# Changing a nanobody against a DUF4783 domain-containing protein

The target is a DUF4783 domain-containing protein from Marinilabiliaceae.

Target sequence: MIFLLTPWWLLSQGVRQAPLPPQVVEAVRKGDVTRLTPYLNDKIELVLPGESGIFSKEQAHFILKNFFADNKVSSFQVLHYGTRQSATFAIGEYKCINEHYRIYFLVKTGKENRPLIHQIRIEKQE

Starting nanobody, numbered sequentially along its chain: QVQLQESGGGLVQAGGSLRLSCAASGSIRGINFMGWYRQAPGKEREFVAGILSSGRTIYADSVKGRFTISRDNDTVYLQMNSLKPEDTAVYYCAAGYFSTYTDEDIIAYWGQGTQVTVSS

Computed backbone of the complex, before any changes:
């Protein structure tokens, strides 16, 4: 059973922000970079173990593909949603067999109200 | 959701001491970092001290030797000794899921702040 993590009534008390799309959560749960990539902004900041910088969507695709291949997911869940000015962020727990990671997503609403990921940060836990 | 409640701020003479408390409540599972930031009028908010789930403590250079951070269950304390007028600020409790403390963008939860005023 999956909760919808952002109750609309709580957000309707102020400015609504686009949450992390459910399709992104499912893509990460399956380690499916191909389904994730359409949600990446054209220029995206990645801060991963051993790889950090501003990349094109195409470069980020391959960097993330390598991460998912090297770190086969066993589970992923969102721990926290928050807001910054005109953006939202989400923090999730990415579990592999022997490693745990925290993943941060910064989401901004682009043209035509499309939510796009502008930053992904990954930190190994333990 | 995690809620952070600060207490212990106030007015104190230079050279004096204060002890801040931050009680965390709610879904605190997975929190790796708890700590303190401060913001003086007209300045950017800055890191003061933090404690990781491992027990490791971290201090800004400006407070080393004067401030001590500690944790008891879900409450974090900041003992502030030898206070100076430049320590005057609103002190914010912070909690996050990352061990990184220098980038405020990844802090998940903030308290409302408690005023510390150090008079000369």
């Amino acid at each position: 059973m999956i909760f919808l993590l952002t109750p609309w009534w709580l957000l309707s008390q102020g400015v609504r922000q686009a949450p992390l799309p459910p399709q992104v959560v499912e893509a990460v749960r399956k380690g499916d970079v191909t389904r994730l990539t359409p949600y990446l902004n054209d220029k995206i900041e990645l801060v991963l173990p051993g790889e950090s910088g501003i990349f094109s969507k195409e470069q980020a695709h391959f960097i993330l593909k390598n991460f998912f291949a090297d770190n086969k997911v066993s589970s992923f869940q969102v721990l926290h949603y928050g807001t910054r000015q005109s953006a939202t962020f989400a923090i999730g727990e990415y579990k592999c067999i022997n490693e745990h990671y925290r993943i941060y997503f910064l989401v901004k609403t682009g043209k035509e109200n499309r939510p796009l990921i502008h930053q992904i940060r990954i930190e190994k836990q333990e | 959701q995690v809620q952070l409640q600060e207490s212990g701020g106030g007015l104190v003479q230079a050279g004096g001491s204060l002890r801040l408390s931050c009680a965390a409540s709610g879904s605190i599972r997975g929190i790796n970092f708890m700590g303190w930031y401060r913001q003086a009028p007209g300045k950017e908010r800055e890191f003061v001290a933090g404690i990781l789930s491992s027990g490791r403590t971290i201090y800004a250079d400006s407070v080393k030797g004067r401030f001590t951070i500690s944790r008891d269950n879900d409450t974090v304390y900041l003992q502030m000794n030898s206070l100076k007028p430049e320590d005057t600020a609103v002190y914010y409790c912070a909690a996050g899921y990352f061990s990184t403390y220098t980038d405020e963008d990844i802090i998940a939860y903030w308290g409302q702040g408690t005023q510390v005023t150090v008079s000369s």

Every structure here is computed, and every binding outcome is predicted from those structures rather than measured.

## 1. Asp105Tyr

Consider Asp105Tyr in the binder's CDR3, where the aspartate forms a salt bridge with target Arg84 and backbone hydrogen bonds with Arg84 and Tyr104. Predicted affinity is about level, so the starting sequence remains the working design.

The tyrosine finds no steady partner, but the binder shifts and its Arg29 pairs with target Glu93, possibly offsetting the loss.

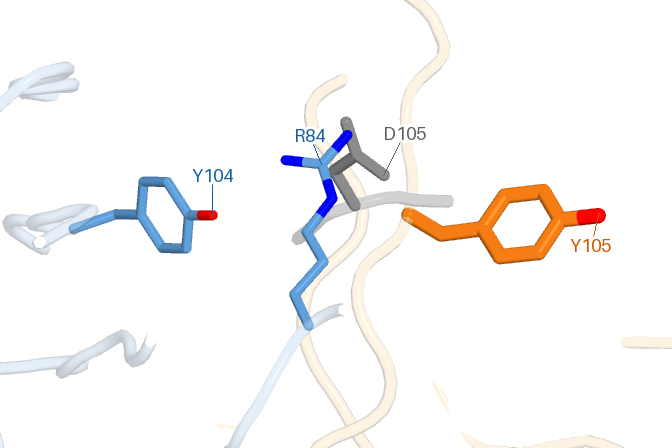
Asp105Tyr near target Arg84 and Tyr104, with the old side chain gray, the new one orange and target residues blue. In every panel, a dashed line is a polar contact in that particular model; the text goes by what most predictions agree on, which may be fewer bonds.

## 2. Gly30Ser and Ser99Phe

Binder Gly30, in CDR1, makes a backbone hydrogen bond to target Arg102, while Ser99, in CDR3, hydrogen-bonds to target Glu123. The predicted effect of Gly30Ser with Ser99Phe is strongly detrimental.

No reliable pose emerges. Either added bulk at the glycine or loss of the serine's hydroxyl could be responsible.

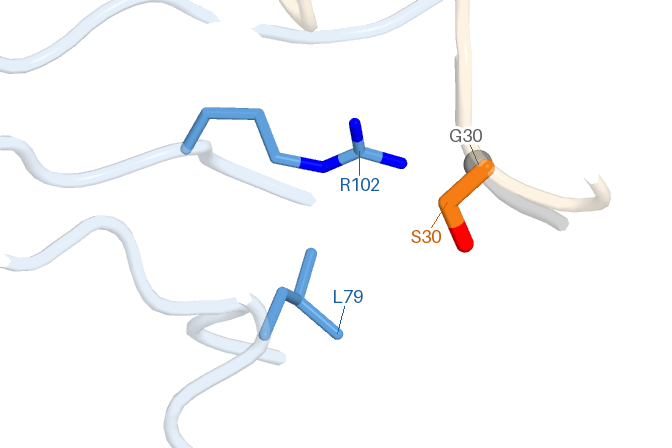
Gly30Ser laid onto the earlier pose, with target Leu79 and Arg102.

## 3. Phe98Asp

Binder Phe98, in CDR3, lies against target Ile91, Arg102, Ile103, Tyr104, Arg121 and Glu123. Phe98Asp leaves a much weaker predicted binder.

Its placement becomes uncertain. A small carboxylate probably cannot replace the ring's broad surface, even with arginines nearby.

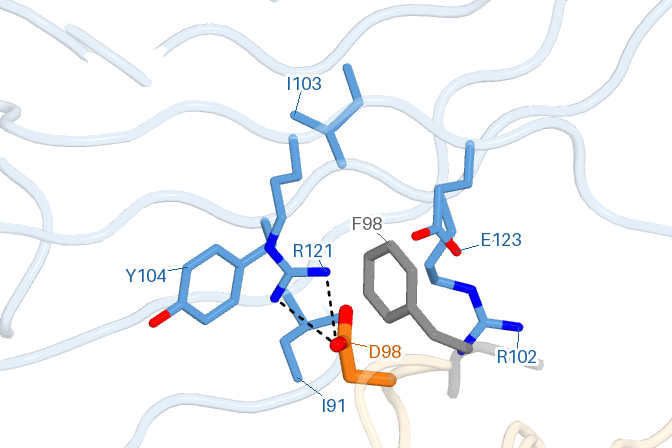
Phe98Asp with target Ile91, Arg102, Ile103, Tyr104, Arg121 and Glu123.

## 4. Gly30Lys

This variant changes only the binder glycine whose backbone bonds to target Arg102. Here's the takeaway for Gly30Lys: predicted binding deteriorates sharply.

Again the pose is unresolved. Both replacements tried here add a side chain, suggesting that the loop needs glycine's small size or backbone freedom.

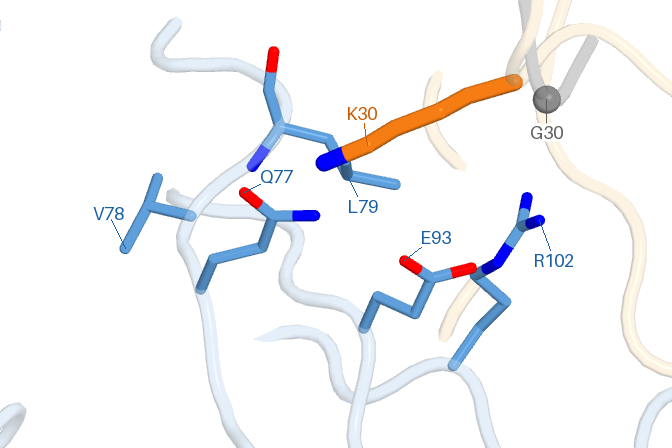
Gly30Lys laid onto the earlier pose, with target Leu79, Glu93 and Arg102.

## 5. Thr100Lys

Binder Thr100, in CDR3, only grazes target Glu123. For the Thr100Lys variant, predicted affinity declines steeply.

No dependable complex is modelled. So light a contact does not explain the loss; threonine may help shape the loop.

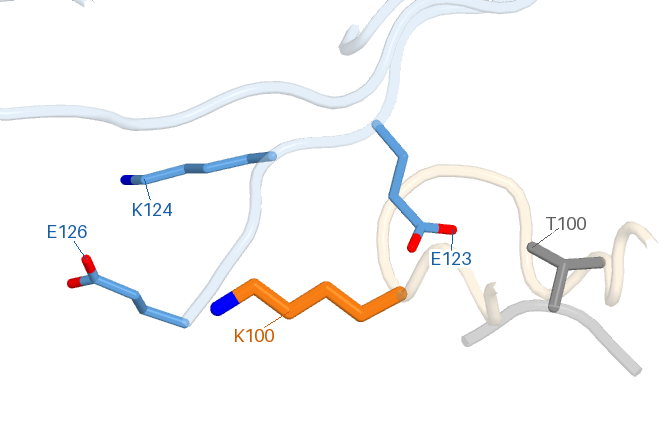
Thr100Lys laid onto the earlier pose, with target Glu123, Lys124 and Glu126.

## 6. Ala108Val

Binder Ala108, in CDR3, touches target His80 and hydrogen-bonds to it through the backbone. Once Ala108Val is made, the predicted interaction is greatly strengthened, and this becomes the working design.

Valine keeps the His80 packing without the hydrogen bond. The pose shifts, bringing binder Arg29 against target Leu79 and into a salt bridge with Glu93, though also near the positive Lys95. The slightly larger, branched side chain probably seats the loop better against the target's strands.

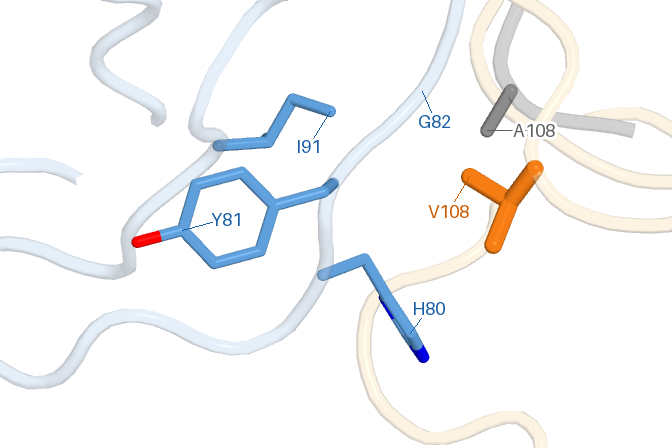
Ala108Val with target His80, Tyr81, Gly82 and Ile91.

## 7. Tyr101Asn and Ile107Val

Consider Tyr101Asn with Ile107Val, both in CDR3. The tyrosine rests on target Pro49 and Glu123, and the isoleucine pairs backbone to backbone with target Thr83. Predicted affinity falls far below the working design's.

Valine preserves the backbone bond, whereas asparagine just brushes Glu123. The missing ring is a plausible cause, but neither change is tested alone.

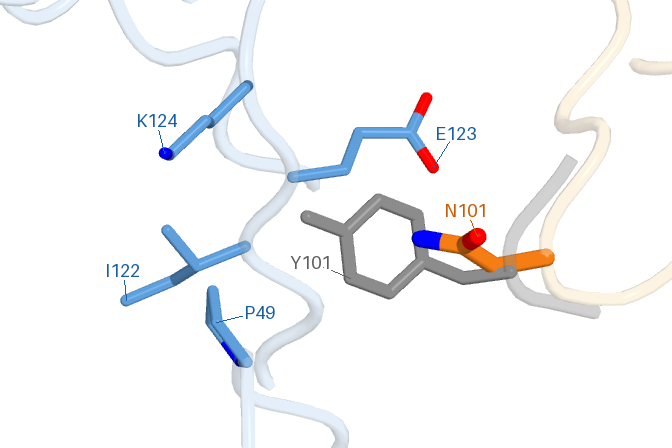
Tyr101Asn with target Pro49, Ile122, Glu123 and Lys124.

## 8. Ser99Pro

Binder Ser99 still hydrogen-bonds to target Glu123 in the working design. The effect of Ser99Pro on modelled binding is highly unfavorable.

Proline leans on target Arg121 instead, and binder Tyr97 leaves target His80 as the pose moves. With no hydroxyl and a constrained backbone, proline may disturb both the polar contacts and the loop's shape.

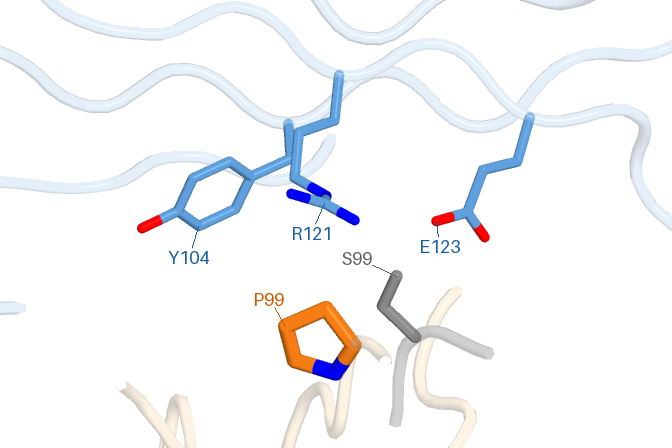
Ser99Pro with target Tyr104, Arg121 and Glu123.

## 9. Asp105Gly and Ile106Gln

Binder Asp105 bonds to target Arg84, and neighboring Ile106 covers target Gly82, Thr83, Phe89 and Tyr104. Together, Asp105Gly and Ile106Gln leave a weaker predicted binder.

Glycine makes no lasting contact. Glutamine retains Phe89 and Tyr104, hydrogen-bonding to the latter, but gives up Gly82 and Thr83. Since Asp105Tyr was tolerated in the starting design, poorer nonpolar packing may matter more than the salt bridge, although glycine could also loosen the loop.

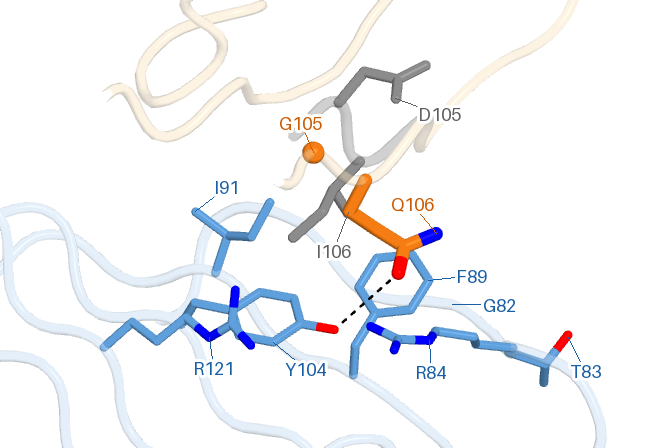
Asp105Gly and Ile106Gln with target Gly82, Thr83, Arg84, Phe89 and Tyr104.

## 10. Tyr97Phe

Binder Tyr97, in CDR3, hydrogen-bonds to target His80 and nestles against His80, Ile91, Arg102 and Tyr104. The takeaway for Tyr97Phe is that predicted binding deteriorates greatly.

Phenylalanine keeps the other partners but loses His80, and the binder shifts. Only a hydroxyl has been removed, so that group likely holds the ring, and the loop, in position.

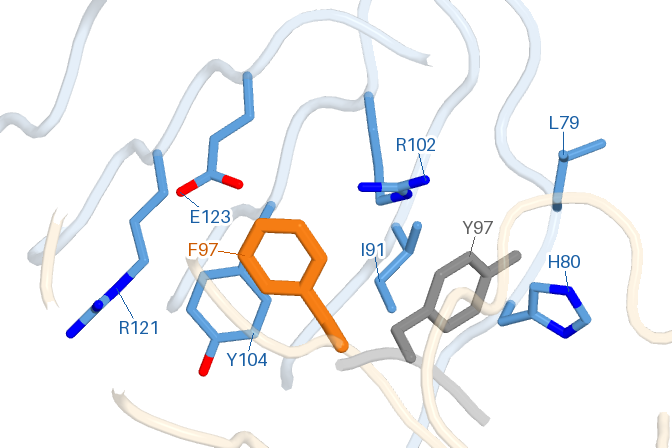
Tyr97Phe with target His80, Ile91, Arg102 and Tyr104.

## 11. Ile106Ser and Val108Phe

Binder Ile106 sits on the target patch around Phe89 and Tyr104, and Val108 on target His80. For the variant with Ile106Ser and Val108Phe, predicted affinity drops a long way.

Serine merely skims target Arg121. In a rearranged pose, the phenylalanine leaves His80 for target Arg84, Phe89 and Tyr104. It seems to take over part of the isoleucine's site at the expense of the original fit.

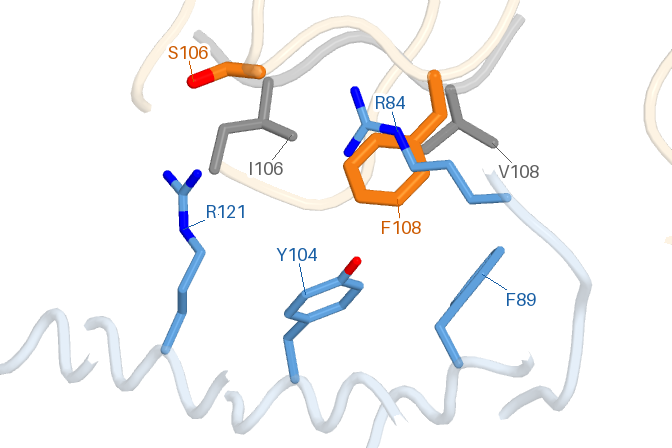
Ile106Ser and Val108Phe, the old binder laid onto the new pose, with target Arg84, Phe89, Tyr104 and Arg121.

## 12. Tyr101Phe and Ile106Ala

Binder Tyr101 contacts target Pro49 and Glu123, while Ile106 spans target Gly82, Thr83, Phe89 and Tyr104. Once Tyr101Phe and Ile106Ala are made, the predicted interaction is severely undermined.

The pose moves and neither new residue stays in contact. Alanine is probably too short for the patch, though the tyrosine's lost hydroxyl may contribute.

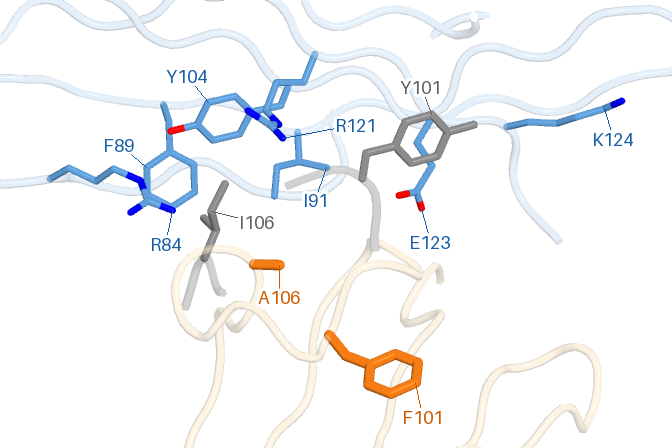
Tyr101Phe and Ile106Ala with target Phe89, Tyr104 and Glu123.

## 13. Ser99Ile and Val108Ile

Consider Ser99Ile with Val108Ile, replacing the binder's hydrogen-bonding partner for target Glu123 and enlarging a residue against target His80. Computed affinity is much lower.

Binder Ile99 meets target Tyr104 without bonding to Glu123, and Ile108 stays on His80. The lost hydroxyl or a tight fit at 108 could be the cause; the contacts do not settle it.

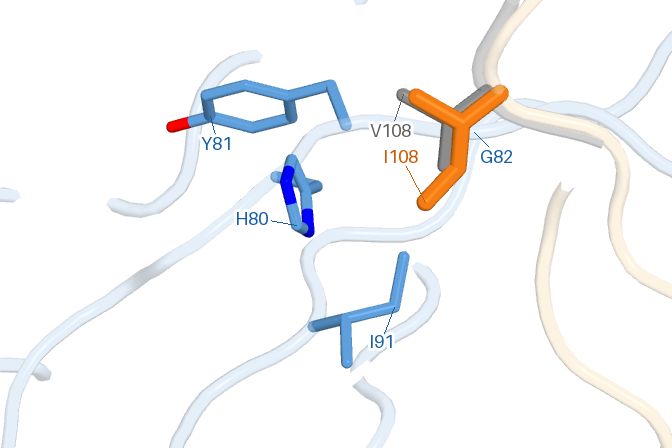
Val108Ile with target His80, Tyr81, Gly82 and Ile91.

## 14. Arg29Leu

Binder Arg29, in CDR1, lies on target Leu79 and forms a salt bridge with Glu93, close to Lys95. The predicted effect of Arg29Leu is markedly detrimental.

Leucine touches Leu79 and Glu93 and gains a backbone hydrogen bond to target His80, but the pose shifts and binder Tyr97 loses His80. Removing the like charge near Lys95 apparently cannot make up for leaving Glu93 without this polar partner.

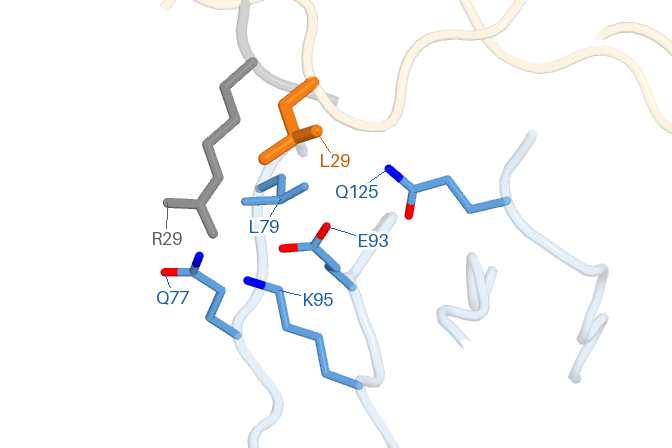
Arg29Leu with target Leu79, Glu93 and Lys95.

## 15. Asn32Ser and Ile107Val

Binder Asn32, in CDR1, has only a faint contact with target Arg102, and Ile107 bonds to the backbone of target Thr83. Asn32Ser with Ile107Val leaves a far weaker predicted binder.

There is no trustworthy pose to explain this. Both variants containing Ile107Val fare poorly, which casts suspicion on it without isolating it.

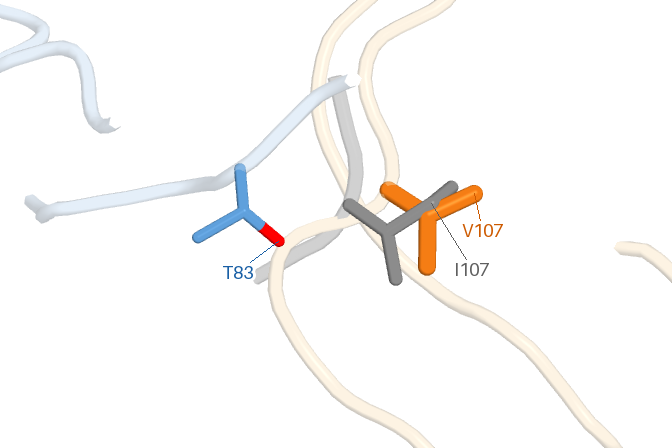
Ile107Val laid onto the earlier pose, with target Thr83.

## 16. Arg29Tyr and Ser99Thr

Binder Arg29 contacts target Leu79 and Glu93 near Lys95, and Ser99 hydrogen-bonds to target Glu123. Here's the takeaway for Arg29Tyr with Ser99Thr: predicted binding improves, and both changes join the working design.

Tyrosine lies against Leu79 and Glu93 and hydrogen-bonds to Glu93, supplying the polar partner leucine lacked without placing a charge near Lys95. Binder Thr99 settles on target Tyr104 and Arg121, while binder Thr100 gains a backbone hydrogen bond to Glu123, perhaps replacing the serine's. Either change, or both, may account for the gain.

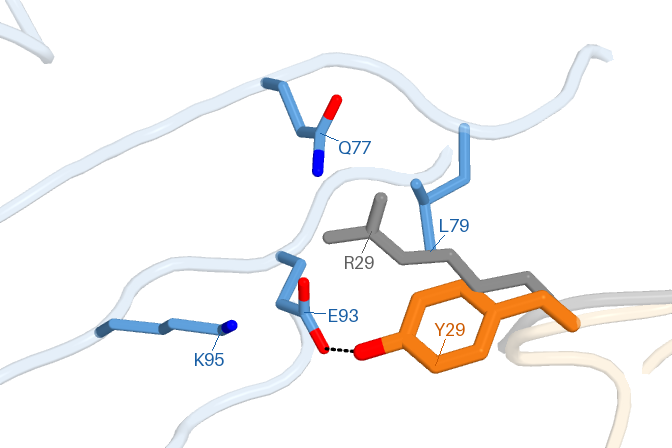
Arg29Tyr with target Gln77, Leu79, Glu93 and Lys95.

## The resulting design

The best design carries Arg29Tyr, Ser99Thr and Ala108Val. It is predicted to bind far better than the starting nanobody, with a confidently modelled interface.

Final sequence: QVQLQESGGGLVQAGGSLRLSCAASGSIYGINFMGWYRQAPGKEREFVAGILSSGRTIYADSVKGRFTISRDNDTVYLQMNSLKPEDTAVYYCAAGYFTTYTDEDIIVYWGQGTQVTVSS

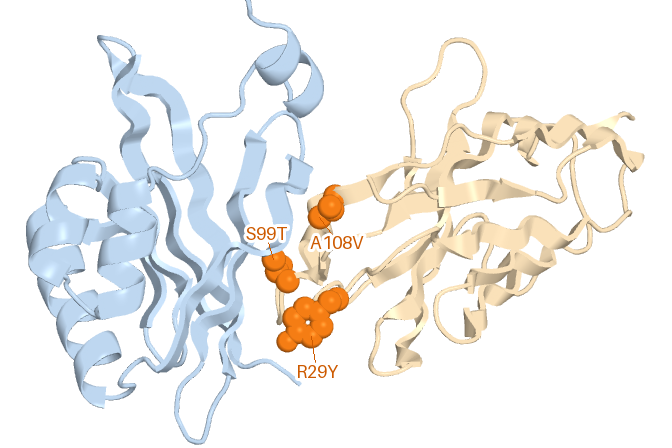
The final complex, with the target pale blue, the binder pale orange and the changed side chains as orange spheres.

## What this target wants

The predictions favor a CDR3 laid across the target's strands. Binder position 97 wants tyrosine, whose ring covers target Ile91, Arg102 and Tyr104 while its hydroxyl reaches His80. Position 108 favors valine against His80, the only single change predicted to help. Position 106 appears to need a sizable nonpolar residue such as isoleucine over target Phe89 and Tyr104, with binder Ile107 pairing its backbone to target Thr83.

Near target Arg121 and Glu123, the predictions favor small hydroxyl-bearing residues at binder positions 99 and 100. In CDR1, position 29 does best with a side chain that both covers target Leu79 and bonds to Glu93, as tyrosine and arginine do. The salt bridge from binder Asp105 to target Arg84 persists but seems less essential.

In the binder, the predictions argue against adding a side chain at Gly30, or placing leucine at 29, aspartate at 98, proline at 99 or lysine at 100. Paired changes also suggest caution about replacing Tyr101, Ile106 or Ile107, or exceeding valine's size at 108.